Client: The site I want to bind is chemically mixed. An acidic loop sits beside exposed arginines, a glycine-rich turn and a few greasy aromatic side chains, so a side chain that suits one patch may be wrong for its neighbour. The target is a DinB-like domain-containing protein from Anaerolineae, and the sequence may be only one domain of it.
Target sequence: MATSKRAEDYIYRLAVDQRVIRRQLDGLQESDLFLQPQPRGNCANWVLGHIVQSRQDILRSLGLDVFWTEEEEAIYKFGSEPITSQDCPHLPLERLLNDMVRSEEMIVTRLQSITDDELDVLDDEETSLGKTINFQIWHEGYHTGQFEVLRQLSGVNDKVI
Starting nanobody sequence: QVQLVESGGGLVQAGGSLRLSCAASGFTSRTPWTYWYRQAPGKEREWVAAILRSGAITRYADSVKGRFTISRDNAKNTVYLQMNSLKPEDTAVYYCNVVVKEWPYSFDHYWGQGTQVTVSA

Computed backbone of the complex, before any changes:
């Protein structure tokens, strides 16, 4: 039971994102994850990796340890090189999905104990910790929304949401 | 550009105390967290403690709770790790790590070069 209603909302949104992501990726082949929208855009492997990398930043916002190496984060962080094929550096789908679950468990554990007073503390000169996390949660939702179109690149024309 | 200099490591007997310092320069207001990590030979780097810039929130790994205290002096841009009741298993190179917020989406982080702590039986 979370001590903050804001934290309960963050937990809920992360759970919704994970459910949507799993449904959108279900039944795809590993090779499907490297298909890119045209004229430019990121493949599903990158988008999932970027979500998990961004969860390392949520862990940092919460003062928690991260579990990706700097090399792993560099593959997927904002401004990284596009992943254009399976020959580019990447993590396999199983790793990305497992790490998504692991990051959720770590984030939820902290969010269940965080108070409104802690969320109201400034984490820079202008922004509260709560506002920073809220924006990071929004950012994950933004990327979660990309998976429907990315699924369709594989030629799958089904309704999963 | 942030630069970090750790100091205060050394050799100490089990049960003793040390105080590590992490002096930062080039610091910006966008550095929400400072961390201490440690790495023993042949082991992966281990998180030890974290402190928010304001000092309002501190967090500790279970292995050091009650023995280690993280604190900061913002006038000096310095973060401290007070280590009491030291054990041989605390032997490691201790690293300071600062997170720099690239609002709102990402963080960069910077590492010091580390300071050796050796706890003899």
């Amino acid at each position: 039971m979370a001590t903050s209603k804001r934290a309960e909302d963050y937990i809920y949104r992360l759970a919704v994102d994970q459910r949507v992501i799993r449904r959108q990726l279900d039944g795809l082949q590993e090779s499907d994850l490297f298909l890119q929208p045209q004229p430019r855009g990121n493949c599903a492997n990158w988008v999932l990796g970027h979500i998990v990398q961004s969860r390392q930043d949520i862990l940092r916002s919460l003062g928690l340890d991260v579990f990706w190496t700097e090399e792993e984060e560099a593959i997927y962080k904002f401004g990284s090189e596009p992943i254009t094929s399976q020959d580019c550096p990447h993590l396999p789908l199983e790793r990305l999905l497992n790490d998504m679950v692991r990051s959720e468990e770590m984030i939820v554990t902290r969010l269940q104990s965080i108070t409104d007073d802690e969320l109201d503390v400034l984490d820079d000169e202008e922004t509260s910790l709560g506002k920073t996390i809220n924006f990071q949660i929004w950012h994950e939702g933004y990327h979660t929304g990309q998976f429907e179109v990315l699924r369709q690149l594989s030629g799958v024309n089904d309704k999963v949401i | 550009q942030v630069q970090l200099v750790e100091s205060g490591g050394g050799l100490v007997q089990a049960g003793g105390s040390l105080r590590l310092s992490c002096a930062a320069s080039g610091f910006t207001s966008r550095t929400p967290w400072t961390y201490w990590y440690r790495q023993a030979p042949g082991k992966e780097r281990e998180w030890v403690a974290a402190i928010l810039r304001s000092g309002a929130i501190t967090r500790y790994a279970d292995s050091v709770k009650g023995r280690f205290t993280i604190s900061r002096d913002n006038a000096k841009n310095t973060v401290y790790l007070q280590m009491n009741s030291l054990k041989p298993e605390d032997t490691a190179v201790y690293y300071c790590n600062v997170v720099v917020k690239e609002w709102p989406y990402s963080f960069d982080h910077y590492w010091g070069q580390g300071t050796q702590v050796t706890v003899s039986a």

Consultant: Residues are counted sequentially along each chain, not by an antibody numbering scheme. In the starting model, the binder's CDR1 and CDR2 cover the target's R60–D65 stretch and its acidic loop, D123 to E125. The binder's CDR3 reaches F135, D57, K77 and E70, and its K101 forms salt bridges with D123 and D124. The structures and the effects discussed here are all computed, and no experiment has confirmed them. "The template" means the best design so far.

Client: Start with Y35→D/R59→D/H109→Q. Does this mutant show enhanced predicted affinity over the template?

Consultant: No, predicted affinity is greatly diminished, and the template stays as it was. In the template, the Y35 side chain hydrogen-bonds to the backbone of target R60 and lies against G63. R59 rests on G63, L64 and R110, close to R110's like charge, while H109 hydrogen-bonds to R60 and touches E70. The mutant gives no reliable pose. Aspartate at 59 should suit R110 on charge alone, so the contacts don't explain the loss, and the three changes can't be separated.

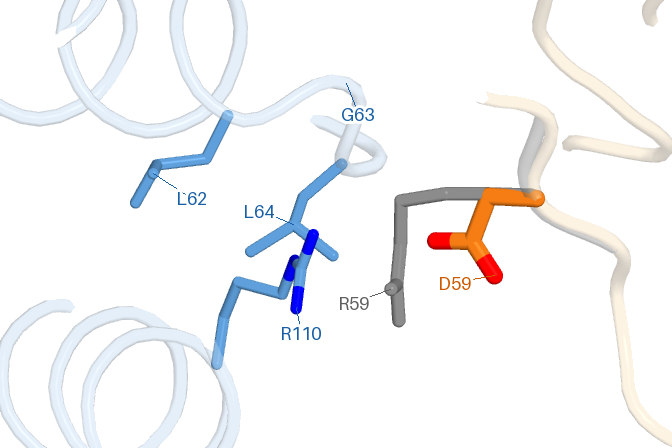
R59→D laid onto the earlier design's pose, near target L62, G63, L64 and R110; the old side chain is gray, the new one orange and the target blue. In every panel, a dashed line is a polar contact in that particular model; a bond that most other predictions lack is treated as absent in the text.

Client: Does P32→V, in CDR1, disrupt the binder's predicted association with the target?

Consultant: No, association is predicted to be promoted, and V32 joins the template. Both side chains sit against target D123, so the direct contact hardly changes. Elsewhere, Y35 gains a hydrogen bond to the backbone of L64 and R59 gains one to the backbone of G63, while S29 loses E125 and A50 loses G63. Those extra hydrogen bonds may account for the gain, though the link to position 32 is unclear.

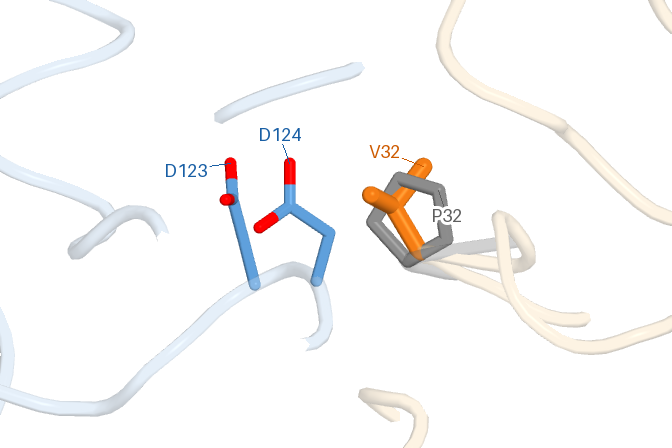
P32→V beside target D123 and D124.

Client: Would you expect V32→I/W103→G/P104→F to destabilise the binder–target complex?

Consultant: Yes, the complex is likely destabilised, by a large margin, so the template keeps V32, W103 and P104. V32 touches D123, P104 rests on F135, and W103 has no steady contact with the target. With all three changed, the model finds no pose it trusts. The old contacts don't show which change is to blame.

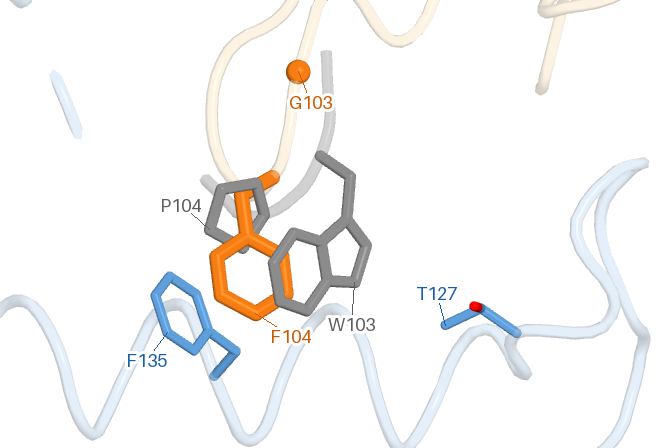
P104→F and W103→G near target T127 and F135.

Client: Does the I57→K/Y105→V/F107→T mutant show enhanced predicted affinity over the template?

Consultant: No, it is predicted to be much diminished, and the template is unchanged. I57 in CDR2 lies against target E118. In CDR3, Y105 sits among F78, F135 and H139, and F107 covers D57. No dependable pose remains. Swapping the Y105 ring for a small valine probably weakens the hold on those aromatic neighbours, but the other two changes may share the blame.

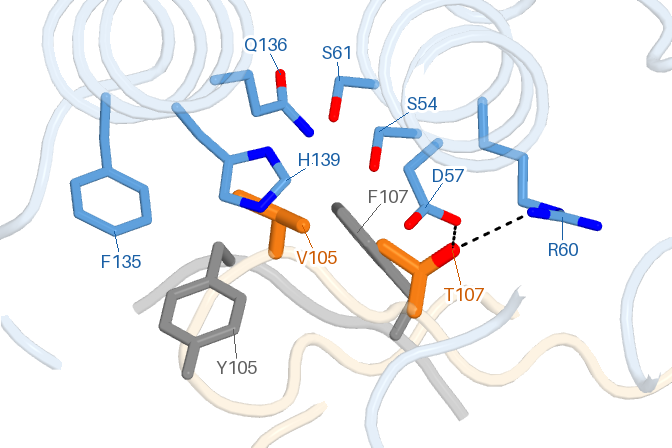
Y105→V and F107→T around target S54, D57, R60, S61, F135, Q136 and H139.

Client: Does W33→Y/F107→E disrupt the binder's predicted association with the target?

Consultant: Yes, association is predicted to be severely disrupted, and neither change is kept. W33 hydrogen-bonds to the backbone of target R60 and S61 and covers S61, L62 and G63, while F107 rests on D57. The mutant has no credible pose. Glutamate at 107 would bring a negative charge towards D57, a likely source of repulsion, though the pair can't be untangled.

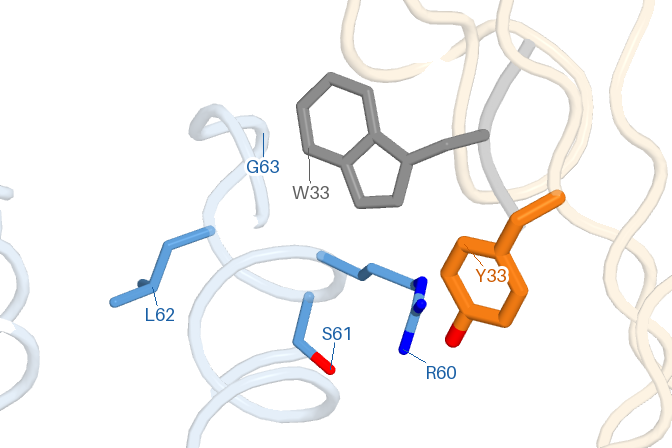
W33→Y beside target R60, S61, L62 and G63.

Client: Would you expect Y35→E/Y105→I to destabilise the binder–target complex?

Consultant: Yes, the complex is likely destabilised, and heavily, so both tyrosines stay in the template. Y35 hydrogen-bonds to the backbone of R60 and L64 and lies on G63; Y105 meets F78, F135 and H139. The modelled pose is lost. Both changes remove an aromatic ring, which probably matters, but neither is tested alone here.

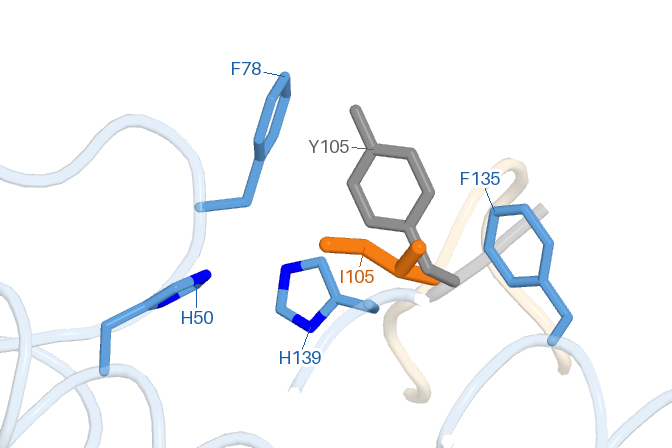
Y105→I near target H50, F78, F135 and H139.

Client: Does the H109→D mutant, altered in CDR3, show enhanced predicted affinity over the template?

Consultant: No, predicted affinity is diminished, and H109 stays. The histidine's hydrogen bond to target R60 becomes a salt bridge, and binder D108 gains another with K77. On contacts alone, that looks like an improvement. One possible cost is that the new negative charge lies near the target's acidic E70 and E73.

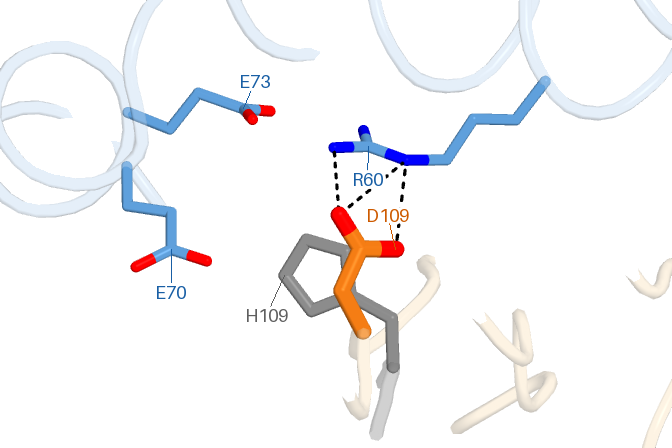
H109→D beside target R60, E70 and E73.

Client: Does P104→G/H109→Y disrupt the binder's predicted association with the target?

Consultant: No, association is predicted to be promoted, and both changes enter the template. G104 only grazes F135, where proline had rested. Y109 replaces histidine's hydrogen bond to R60 with contact against R60 and E70 and a hydrogen bond to E73. A50 also regains G63. The larger, neutral tyrosine is the likelier source of the gain, but the two changes aren't isolated.

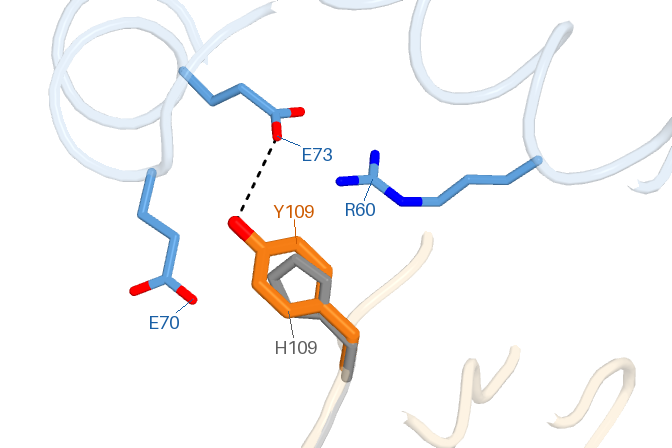
H109→Y beside target R60, E70 and E73.

Client: Would you expect Y105→F to destabilise the binder–target complex?

Consultant: No, predicted complex stability likely stays the same, and the template keeps Y105. The tyrosine touches target T127, T132 and F135, whereas phenylalanine keeps only F135. The shared aromatic ring probably does most of the work here, with the hydroxyl adding little.

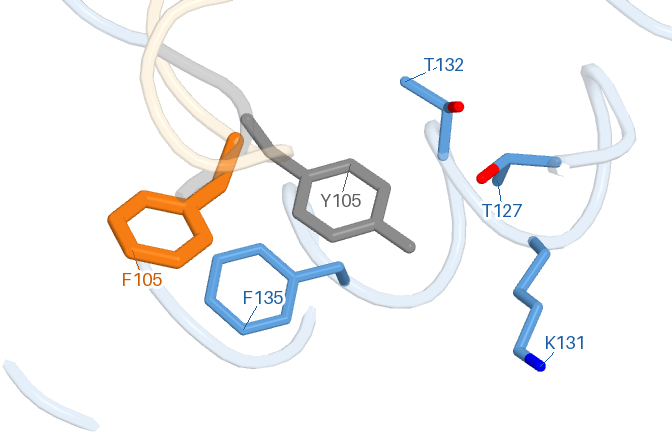
Y105→F near target T127, K131, T132 and F135.

Client: Does the W33→S/F107→N mutant show enhanced predicted affinity over the template?

Consultant: No, it is predicted to be far weaker, and the template stands. S33 has no steady contact, so W33's hydrogen bonds to the backbone of R60 and S61 disappear, along with its cover over S61, L62 and G63. N107 keeps D57, adding a hydrogen bond from its own backbone, but loses R60 and S61. Nearby, V32 leaves D123, L52 shifts from V121 and D123 to G63, and R53 moves onto V121 and D123. Serine is probably too small to replace tryptophan, though the asparagine may contribute.

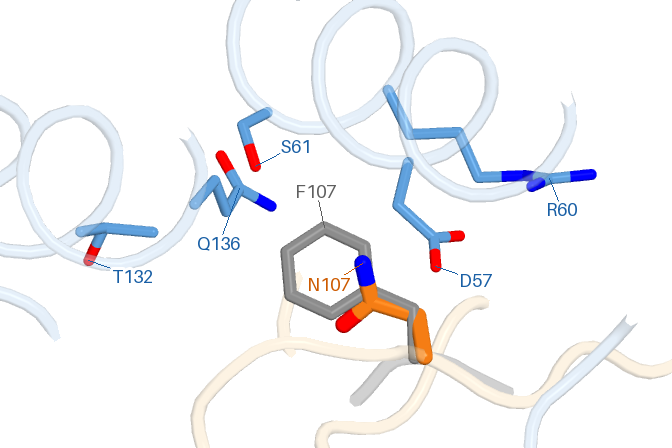
F107→N near target D57, R60, S61, T132 and Q136.

Client: Does V32→T/G104→F/S106→D disrupt the binder's predicted association with the target?

Consultant: No, association is predicted to be promoted, and all three changes join the template. The T32 side chain hydrogen-bonds to the backbone of D123, where valine only made contact. F104 now rests squarely on F135, and D106, at a position that had no steady contact, touches F78. S29 gains E125, including a backbone-to-backbone hydrogen bond, and F107's backbone bonds to K77. An aromatic side chain against F135 is a plausible help, but the credit belongs to the group.

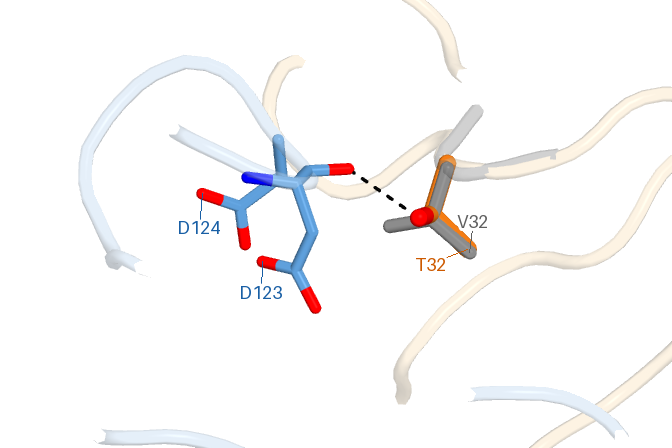
V32→T beside target D123 and D124.

Client: Would you expect S29→R/R53→H to destabilise the binder–target complex?

Consultant: Yes, the complex is likely destabilised, and the template keeps S29 and R53. R29 retains the backbone bond and contact with E125 and adds a salt bridge to E126. H53, however, just brushes E125, where R53 had made a salt bridge. W111 also gains contact with E70. Losing the arginine's firm positive charge beside E125 may outweigh the gains, though the changes come as a pair.

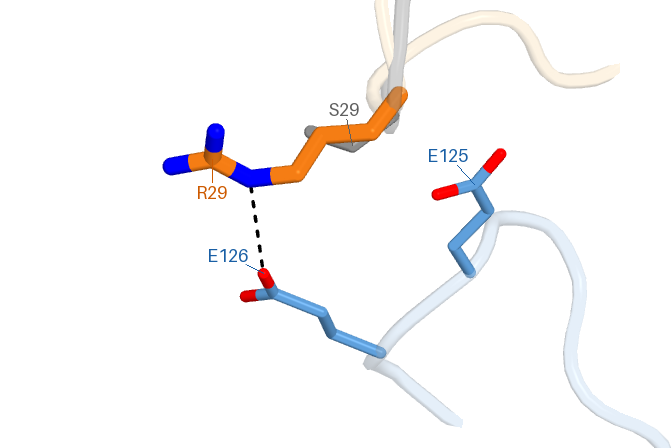
S29→R beside target E125 and E126.

Client: Does the Y35→Q/I57→A mutant show enhanced predicted affinity over the template?

Consultant: No, predicted affinity is greatly diminished, so Y35 and I57 remain. Y35 bonds to the backbone of R60 and L64 and covers G63, while I57 lies against E118. The mutant yields no trustworthy pose. Glutamine is polar but has no ring, and alanine is smaller than isoleucine; either loss could matter.

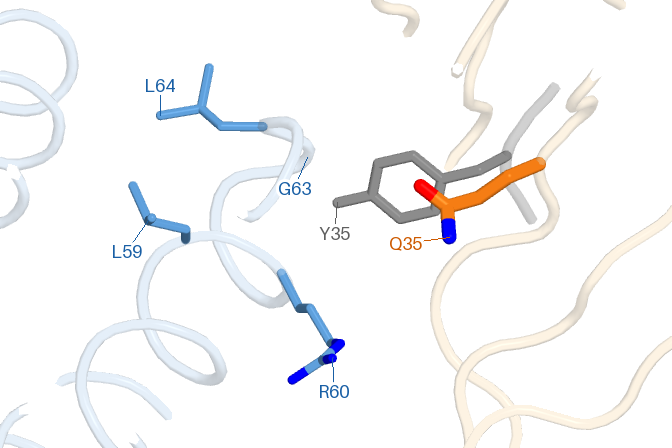
Y35→Q beside target L59, R60, G63 and L64.

Client: Does S29→I/R30→I/Y35→W, all in CDR1, disrupt the binder's predicted association with the target?

Consultant: Yes, association is predicted to be badly disrupted, and the template is unchanged. S29 pairs with E125 through their backbones and rests on it, R30 only skims D124, and Y35 holds R60, L64 and G63. No convincing pose survives. Two isoleucines beside an acidic loop are a poor match in polarity, but this group can't show whether they or the tryptophan do the harm.

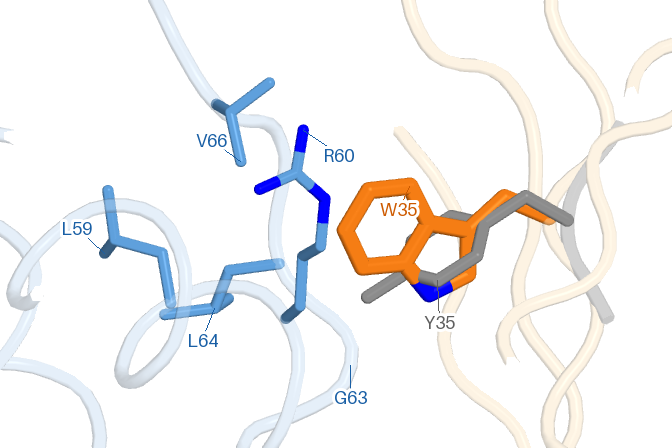
Y35→W laid onto the earlier design's pose, near target L59, R60, G63, L64 and V66.

Client: Would you expect S29→I, made alone, to destabilise the binder–target complex?

Consultant: Yes, the complex is likely destabilised, and by a large margin, so S29 stays. I29 has no steady contact, losing both the backbone bond and the touch on E125. W33 gives up its hydrogen bonds to R60 and S61 and its contact with G63. R30 gains a salt bridge with D124, and Y35 gains contact with R60, yet neither rescues the prediction. A greasy side chain probably suits this acidic edge poorly.

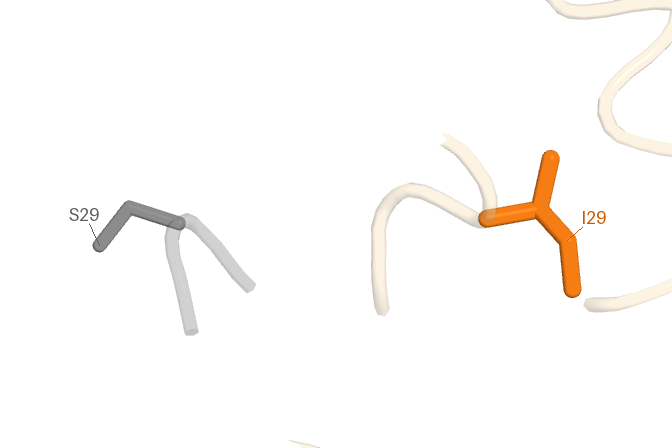
S29→I, with the old binder laid onto the new pose; no target residue is close enough to be drawn.

Client: Does the F107→L mutant show enhanced predicted affinity over the template?

Consultant: No, it is predicted to be comparable, and F107 stays in the template. Leucine keeps D57 and R60 but loses S61, and its backbone bonds to D57 instead of K77. Y35 gains L64, R53 gains D124 and K101 gains T132, while S29 loses E125. Both side chains are hydrophobic, which may be what position 107 needs.

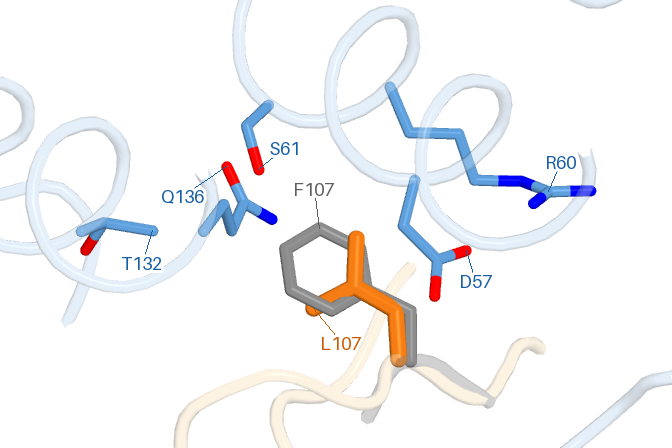
F107→L near target D57, R60, S61, T132 and Q136.

Client: Does Y109→N disrupt the binder's predicted association with the target?

Consultant: No, association is predicted to be unaffected, and the template keeps Y109. Tyrosine touches R60 and E70 and hydrogen-bonds to E73; asparagine has just a hydrogen bond to R60. Both are neutral and polar, which may be enough at this spot.

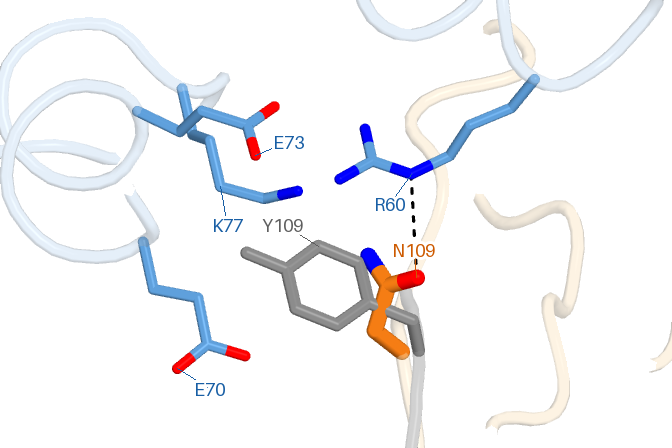
Y109→N near target R60, E70, E73 and K77.

Client: Would you expect L52→D/R53→E/Y109→F to destabilise the binder–target complex?

Consultant: Yes, the complex is likely destabilised, again severely, and none of the three is adopted. L52 rests on V121 and D123, R53 forms a salt bridge with E125, and Y109 holds R60, E70 and E73. The mutant has no reliable pose. Two new acids facing an acidic loop probably repel it, though Y109→F can't be cleared.

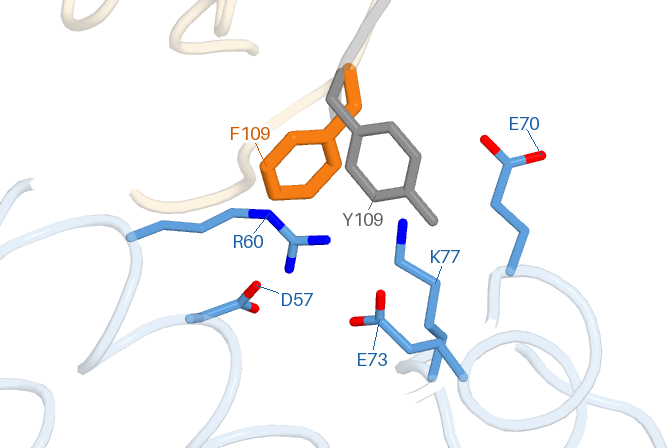
Y109→F laid onto the earlier design's pose, near target D57, R60, E70, E73 and K77.

Client: Which design comes out best, and what does this target want from a binder?

Consultant: The best is the template that took in T32, F104 and D106. It differs from the start by P32→T, P104→F, S106→D and H109→Y, and is predicted to bind far better.
Final nanobody sequence: QVQLVESGGGLVQAGGSLRLSCAASGFTSRTTWTYWYRQAPGKEREWVAAILRSGAITRYADSVKGRFTISRDNAKNTVYLQMNSLKPEDTAVYYCNVVVKEWFYDFDYYWGQGTQVTVSA

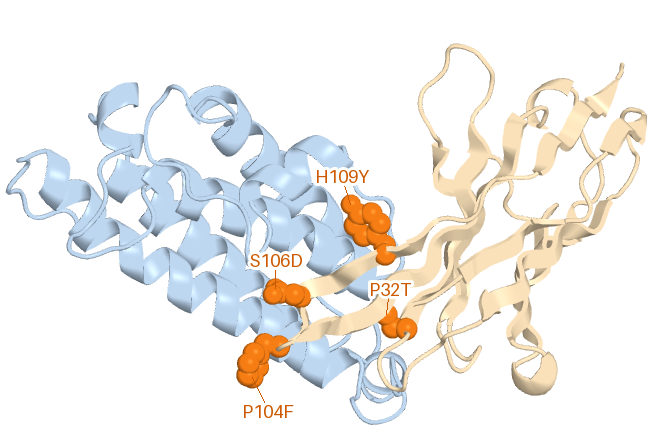
The whole final complex, with the target pale blue, the binder pale orange and the side chains that differ from the start as orange spheres.

Consultant: Against the acidic loop, the predictions favor small polar or positive side chains. Serine at 29 is the clearest case, since isoleucine alone costs a great deal. Threonine at 32 arrives in a successful group, and valine there already improves on proline. R53 and K101 offer positive charge to E125 and to D123 and D124, though K101 is never varied and R53 is never changed alone. Avoid adding acids here.

Around R60 to L64, keep W33 and Y35, which combine an aromatic surface with hydrogen bonds to the target's backbone. Every mutant that replaces either one fares far worse, but always alongside other changes, so their individual weight is unproven.

Near F135, keep a ring at 105: phenylalanine matches tyrosine, while valine and isoleucine appear only in failed groups. Phenylalanine at 104 does well in one group and badly in another, so it seems to depend on its companions. At 107, choose a hydrophobic side chain, phenylalanine or leucine; threonine, glutamate and asparagine all appear in failed pairs or groups. At 109, a neutral polar side chain such as tyrosine or asparagine is favored, and aspartate is best avoided despite its salt bridge to R60. That is a useful caution for the whole site: one attractive new contact doesn't guarantee a better predicted interface.